Sequence changes in a minibinder against a Nitrososphaera Roadblock/LAMTOR2 protein

The target was a Roadblock/LAMTOR2 domain-containing protein from Nitrososphaera.

Target sequence: MASQDRFHEFCEKILALDTAVIFFALVDHIGDIVAMTYRETPFVDEKEAMQYAIQMTIAAILLAHFENRLGRIQYTVTYHDDIARVTLPIVVGNQKFFVLLLLDSGSDVVSVMKNKISPFVMGSKGIF

Starting binder sequence: MLTLIINIKGDQYKFELDKDGKFSYKIQENKPSPKISASIDEDYSFEEVLSFVDKVIDIVDKLL

Folding the sequences together gives this model.
Amino acid sequence: MASQDRFHEFCEKILALDTAVIFFALVDHIGDIVAMTYRETPFVDEKEAMQYAIQMTIAAILLAHFENRLGRIQYTVTYHDDIARVTLPIVVGNQKFFVLLLLDSGSDVVSVMKNKISPFVMGSKGIF
Amino acid sequence: MLTLIINIKGDQYKFELDKDGKFSYKIQENKPSPKISASIDEDYSFEEVLSFVDKVIDIVDKLL
């Protein structure tokens, strides 16, 4: 898939929000990567990124089961020793995308998500 | 019943959690199907769904 200019700009802006952001991918509802980028020499290669996108999509589809009772998922975080994986859903009309982020686990992930990433994503829904 | 179907390299994998919480899956080689789909016919606890997700991902990782 080729990325579109609007998604490319979105990717660039995500990396600029905080140096803790190592990797970003925008993923559609069936697990295909629409756009991706990373800050430095790849922590994962393209095949591994596709595998992570599929894994994230499986979890997101199944956990969405609870949204009718608990409200919409804002984001999820999985901590590894060195990395934090974050999944953030984007819903615009009938379209659903997911943001997959890899952040340095030494950073204040909750603060970065609350103060920088989530507000930016919510304010950027017009590009979708 | 909780069902997740995924197609990997042309093979269909159907993962299930029954109403009693028992996990199972089956494989049909060379069967076309949607890339990923799911259905949930029962109310499951958060723990049951998370456990199902973990089991599915563990198996899928070995296939990719």

All structures and binding outcomes reported here were computed rather than measured.

(1) The variant K35R/A38S was predicted to bind far worse than the starting sequence. The binder's loop residue Lys35 had formed a salt bridge with target Asp32, while Ala38 in strand 4 lay at the edge of target Ile61 and Leu62. Arginine keeps the charge in a bulkier group, and serine brings a hydroxyl near nonpolar side chains. Either could have disturbed the fit, but the variant could not be placed reliably on the target.

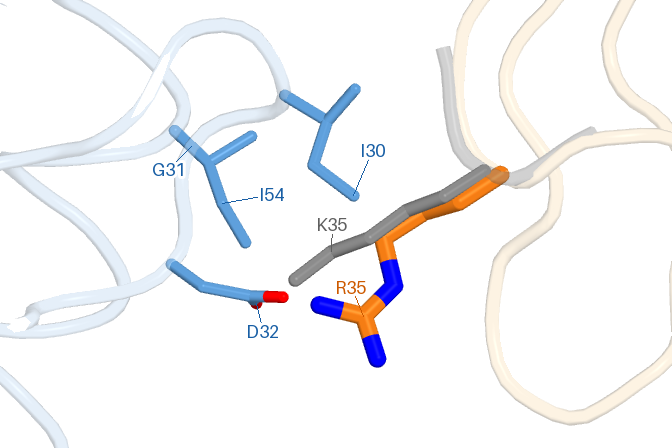
K35R laid onto the parent's pose near target Ile30, Gly31, Asp32 and Ile54, with the old side chain gray, the new one orange and target residues blue. Only one of the repeated predictions is pictured each time, with dashes for its possible hydrogen bonds; the text follows the consensus of the predictions, so the two can differ.

(2) For L4P/F52Y, the predicted effect was strongly negative. In the parent sequence, Leu4 of strand 1 rested against target Ile58 and Leu62, and Phe52 of the binder's helix also met Leu62. The variant had no dependable binding mode. Proline lacks the backbone NH used in strand pairing and may have distorted the sheet, although the added tyrosine hydroxyl could also have contributed.

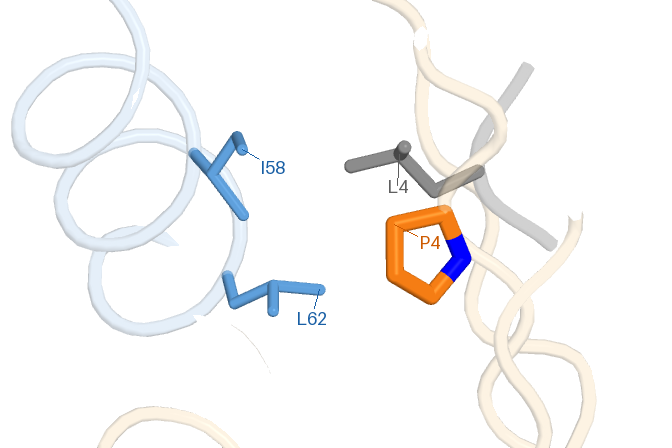
L4P beside target Ile58 and Leu62.

(3) F52H/I57K was expected to be a much weaker binder. The binder's helix had placed Phe52 against target Leu62 and Ile57 against target Gln55, and no convincing complex was obtained after the changes. Putting a polar ring and a charge on this face probably weakened its hydrophobic packing.

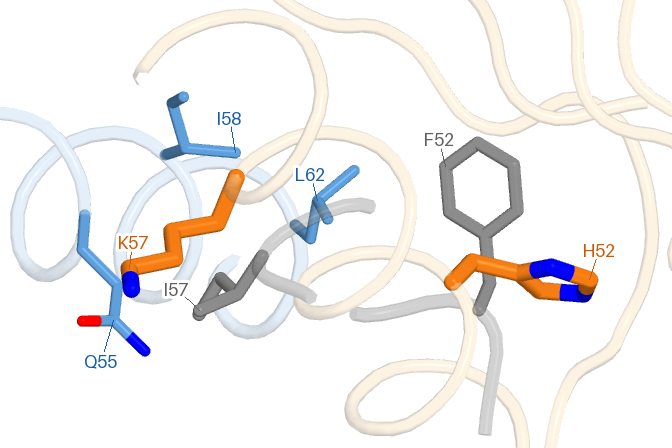
I57K and F52H with target Gln55, Ile58 and Leu62.

(4) The pair L4H/K35F was predicted to be very harmful, and the binder's position became uncertain. Histidine replaced the leucine that had covered target Ile58 and Leu62, while phenylalanine removed the charge that had paired with target Asp32. Both changes plausibly suited their surroundings less well, but their effects were not separated.

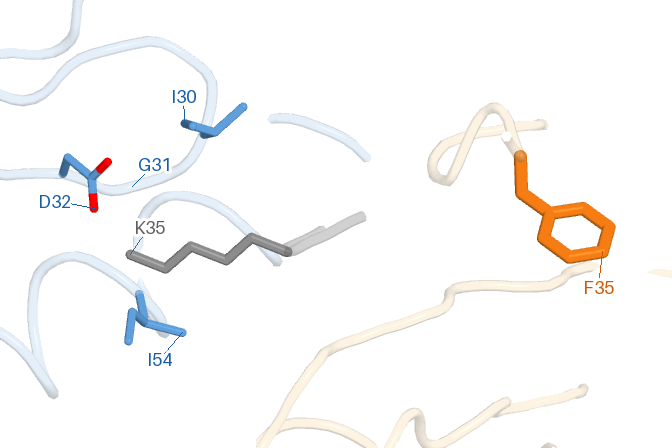
K35F superimposed on the parent's pose, with target Ile30, Gly31, Asp32 and Ile54.

(5) With I36F/V49I, the binder was predicted to bind far worse. Its Ile36, in strand 4, had contacted target Ile61, and its helical Val49 had sat against target Leu62 and Phe66. Both replacements were hydrophobic but larger, which suggests limited room at one or both sites. No reliable complex was available to confirm this.

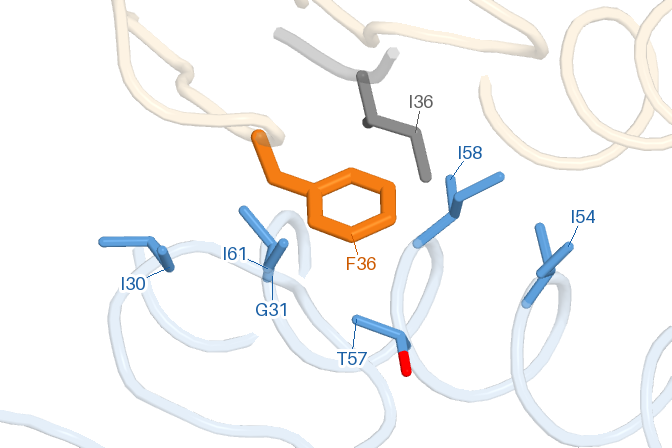
I36F among target Ile30, Gly31, Ile54, Thr57, Ile58 and Ile61.

(6) E42Q/I57H was predicted to be harmless but no improvement, and it was not carried forward. Binder residue 42 only grazed target His65 in either form. His57 kept the contact that isoleucine had made with target Gln55 and added a hydrogen bond to its backbone. Elsewhere, binder Ile6 reached target Ile58 and the backbone of binder Leu64 hydrogen-bonded to target Gln51, while binder Leu4 lost target Leu62. These shifts may have offset one another.

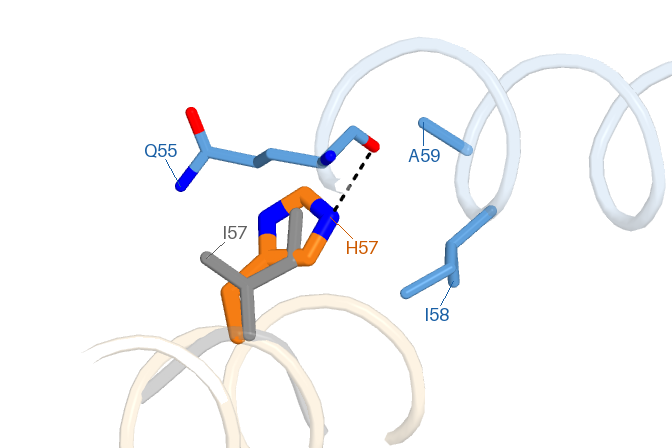
I57H next to target Gln55, Ile58 and Ala59.

(7) V53T/L64M was predicted to bind better and became the parent sequence. In the binder's helix, Thr53 lay against target Ala59 and Leu62, as the similarly shaped valine had. At the C-terminus, Met64 kept leucine's contacts with target Gln51 and Ile54, while binder Leu50 lost its contact with target Leu63. The contacts did not explain the gain. Flexible methionine may have fitted more closely, but neither change was tested alone.

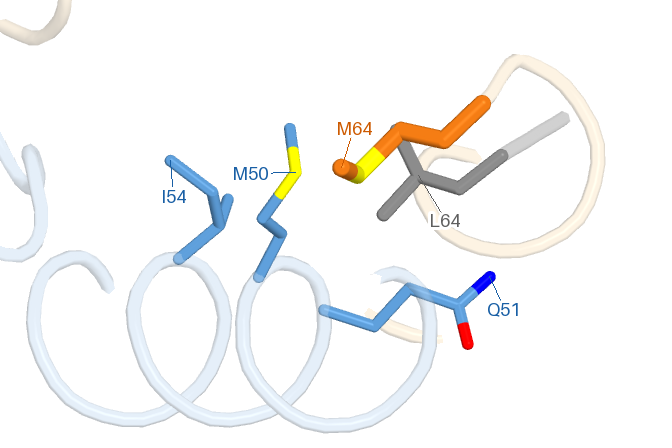
L64M near target Met50, Gln51 and Ile54.

(8) The predicted effect of I36K/D61Y was strongly negative, with no well-defined complex. In the new parent sequence, Ile36 nestled among target Thr57, Ile58 and Ile61, and the helical Asp61 touched and hydrogen-bonded to target Gln55. Lysine would bring a charge into a largely nonpolar site, and the much larger tyrosine would be unlikely to reproduce aspartate's bonding geometry.

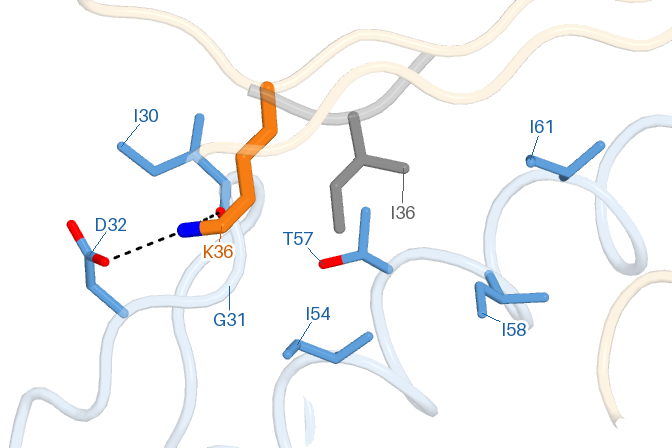
I36K with target Ile30, Gly31, Asp32, Ile54, Thr57, Ile58 and Ile61.

(9) I40L/V49L was expected to be a far weaker binder. Binder Ile40, in strand 4, had leaned on target His65, and binder Val49 on target Leu62 and Phe66. The variant's placement was unresolved. As in variant 5, a larger residue at position 49 accompanied a large loss, consistent with a tight site, although each case included a second change.

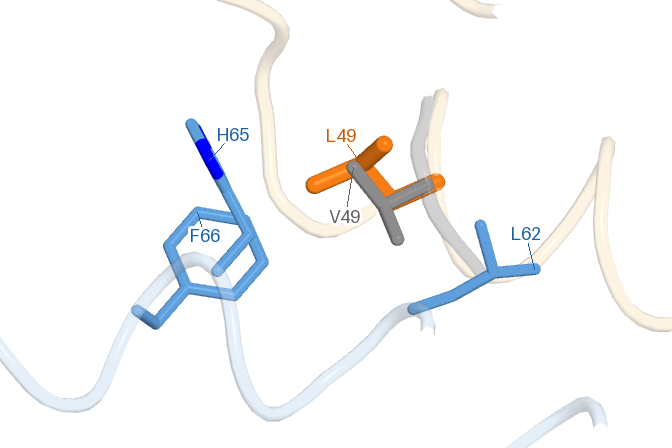
V49L laid onto the parent's pose beside target Leu62, His65 and Phe66.

(10) I6G/V60F was predicted to be very harmful. Both original binder residues lay at the fringe of target Ile54 and Ile58. Phe60, on the helix, now pressed against both, whereas Gly6 in strand 1 made no consistent contact. Binder Leu50 regained target Leu63, but packing was lost between binder Ile36 and target Ile61 and between binder Asp61 and target Gln55. The ring may have displaced its neighbours, or glycine may have destabilized the strand.

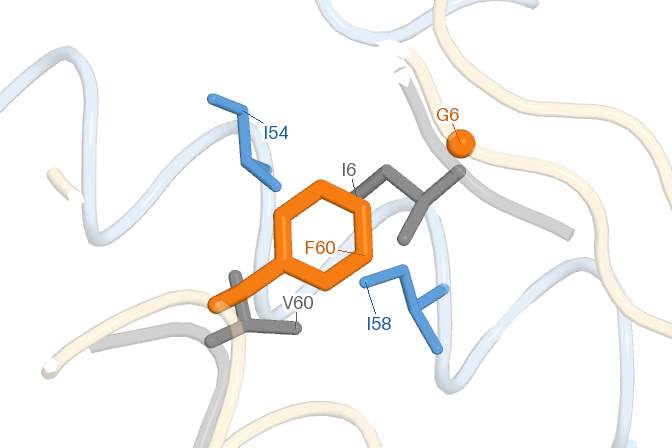
V60F and I6G with target Ile54 and Ile58.

(11) The variant K35Y/I36V was predicted to bind much worse, and it adopted no trustworthy orientation. Binder Lys35 had lain against target Ile30 while pairing with target Asp32, a salt bridge that tyrosine cannot form. Valine at binder position 36 would also offer less surface to target Thr57, Ile58 and Ile61, so two adjacent anchors may have weakened together.

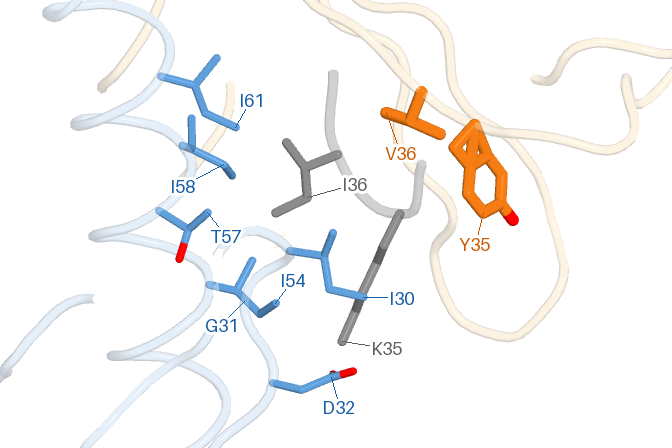
I36V and K35Y overlaid on the parent's pose, with target Ile30, Gly31, Asp32, Ile54, Thr57, Ile58 and Ile61.

(12) For K35A/F46I, the predicted effect was negative. Binder Ala35 lost the salt bridge to target Asp32 and only brushed target Ile30. At the start of the binder's helix, Ile46 still met target Phe66, and Leu50 recovered its contact with target Leu63. The missing charge pair was a likely cost, though removing the aromatic ring may also have mattered.

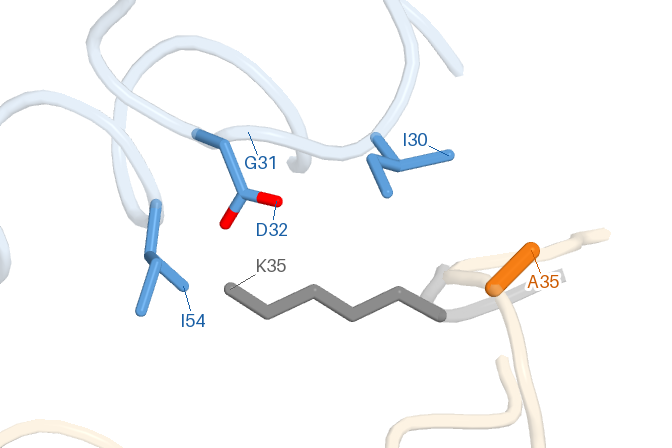
K35A near target Ile30, Gly31, Asp32 and Ile54.

(13) S45F/M64L was expected to be a much weaker binder. Its loop residue 45 remained only marginally in touch with target Phe66, Leu64 met target Gln51 and Ile54 as methionine had, and binder Ile6 gained a contact with target Ile58. Nothing in these contacts accounted for the loss. The result was compatible with a preference for Met64, but the phenylalanine could equally have been responsible.

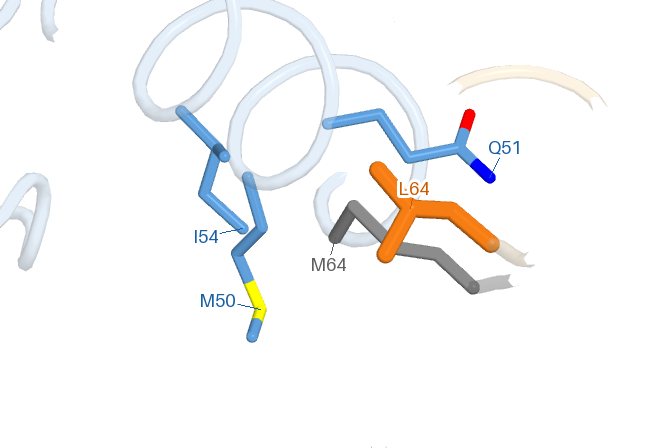
M64L beside target Met50, Gln51 and Ile54.

(14) I6L/F46L was predicted to bind worse. Binder Leu6 only skimmed target Ile58, and Leu46 retained phenylalanine's contact with target Phe66. Binder Leu50 again reached target Leu63, but Leu4 lost target Leu62 and Asp61 no longer packed against target Gln55. Together with variant 12, this hinted that an aromatic residue suits target Phe66 better than an aliphatic one.

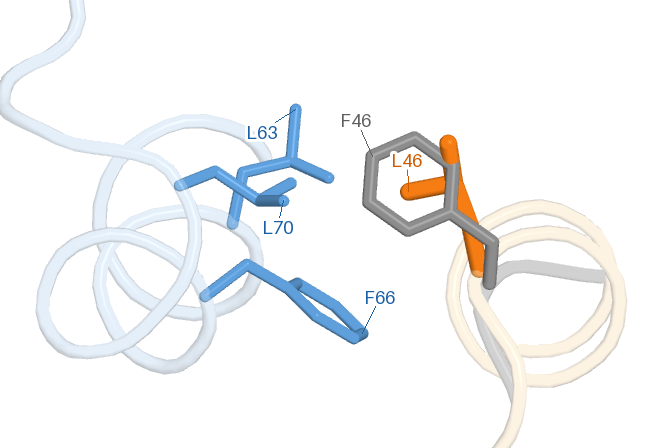
F46L with target Leu63, Phe66 and Leu70.

(15) P34V/I40S was predicted to be very helpful, and this variant became the parent sequence. Binder Val34 lightly touched target Ile30, where proline had made no lasting contact, and Ser40 gave up most of isoleucine's contact with target His65. The gains appeared elsewhere: binder Leu2, Ile6 and Lys35 settled against target Leu62, Ile58 and Asp32, respectively. Freeing the loop backbone, reducing bulk in strand 4, or both may have let the sheet sit more closely.

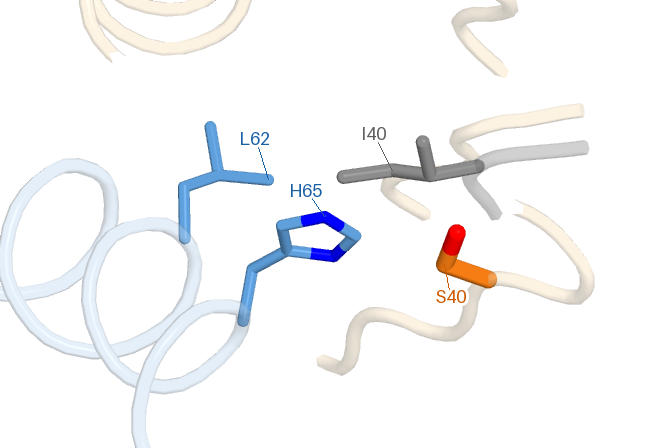
I40S near target Leu62 and His65.

(16) The predicted effect of L2Y/F52Y was negative. Both binder tyrosines preserved the earlier contacts with target Leu62, and Tyr2, in strand 1, added a hydrogen bond to that residue's backbone and a contact with target His65. Binder Ile36 gained target Ile58, but binder Leu4 lost it, and Lys35 no longer lay against target Asp32. The new interactions apparently did not make up for extra bulk or polarity around target Leu62.

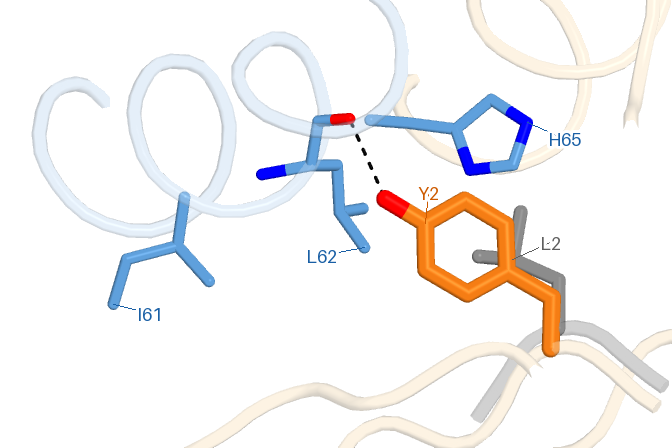
L2Y beside target Ile61, Leu62 and His65.

(17) L4M/I36W was predicted to bind far worse, and no credible arrangement emerged. Binder Leu4 had spanned target Ile58 and Leu62, while Ile36 had contacted target Thr57 and Ile61 and shared a backbone hydrogen bond with target Ile30. Tryptophan may have been too large to preserve that pairing. Aromatic, charged and smaller replacements at position 36 had all accompanied large losses, suggesting a close fit for isoleucine.

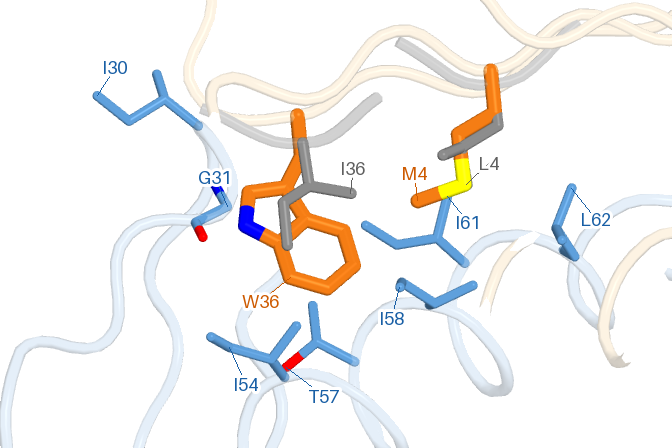
I36W and L4M laid onto the parent's pose, with target Ile30, Gly31, Ile54, Thr57, Ile58, Ile61 and Leu62.

(18) F52M/V56L was expected to be a far weaker binder. Phe52 and Val56, a turn apart on the binder's helix, had covered target Leu62 and Ile58, respectively. The variant could not be positioned with any certainty despite remaining hydrophobic, which suggested that side-chain shape mattered here.

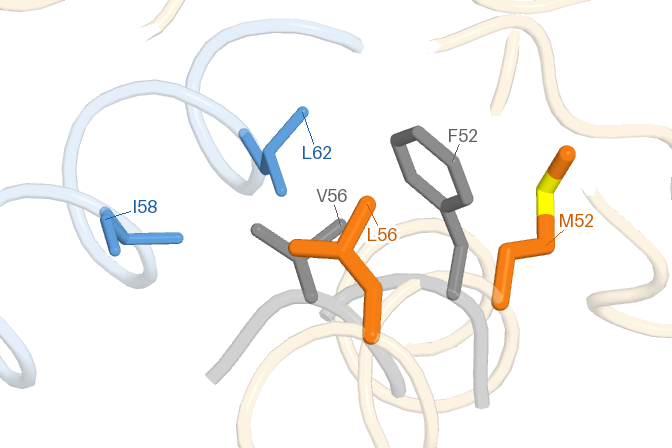
F52M and V56L with target Ile58 and Leu62.

(19) L4V/F46V was predicted to be very harmful, leaving the binding mode undetermined. Both changes shortened binder side chains: Leu4 had reached target Ile58 and Leu62, and Phe46 had reached target Phe66. Valine may have left gaps at either site, although losses with other replacements suggested that length was not the only requirement.

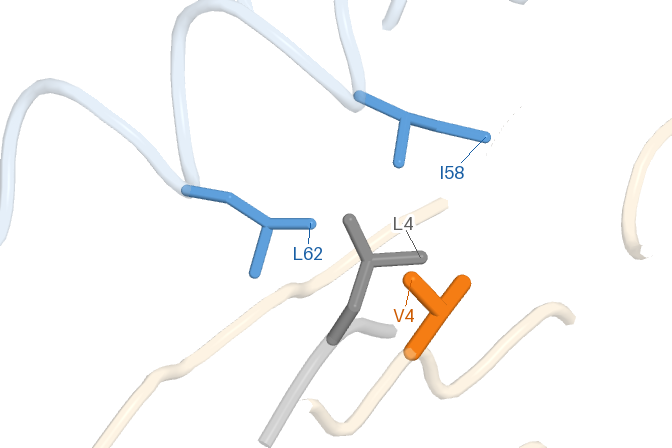
L4V next to target Ile58 and Leu62.

The best design was variant 15, which carried P34V/I40S/V53T/L64M relative to the starting sequence. It was predicted to bind far better than the start, and its interface was modelled with confidence.

Final binder sequence: MLTLIINIKGDQYKFELDKDGKFSYKIQENKPSVKISASSDEDYSFEEVLSFTDKVIDIVDKLM

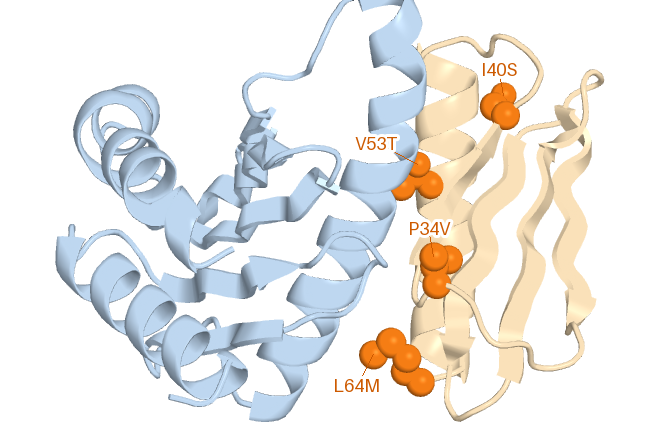
The final complex, with the target pale blue, the binder pale orange and side chains that differ from the start shown as orange spheres.

Overall, the predictions favored a closely fitted, largely hydrophobic surface over the target's helical face. Target Ile58 was covered by binder Leu4, Ile6, Val56, Ile57 and Val60, and target Leu62 by binder Leu2, Leu4, Val49, Phe52 and Thr53. At one end, the binder's aromatic Phe46 and compact Val49 met target Phe66, while its Tyr44 contacted and hydrogen-bonded to target His65. At the other, binder Asp61 hydrogen-bonded to target Gln55, and Met64 lay against target Gln51 and Ile54.

At the target's Ile30 to Asp32 loop, the predictions favored lysine at binder position 35, near the acidic Asp32, and isoleucine at position 36, against target Thr57 and Ile61. Both formed backbone hydrogen bonds with target Ile30.

Because changes came in pairs, preferences at single positions remain inferences. Within that limit, the predictions favored a binder with Val34 together with a small Ser40, and Thr53 together with Met64, and they tolerated histidine at position 57. They argued against replacing Leu4, Lys35, Ile36, Phe46 or Phe52, enlarging the valines at 49, 56 or 60, putting proline or glycine in strand 1, and adding charge to the hydrophobic face.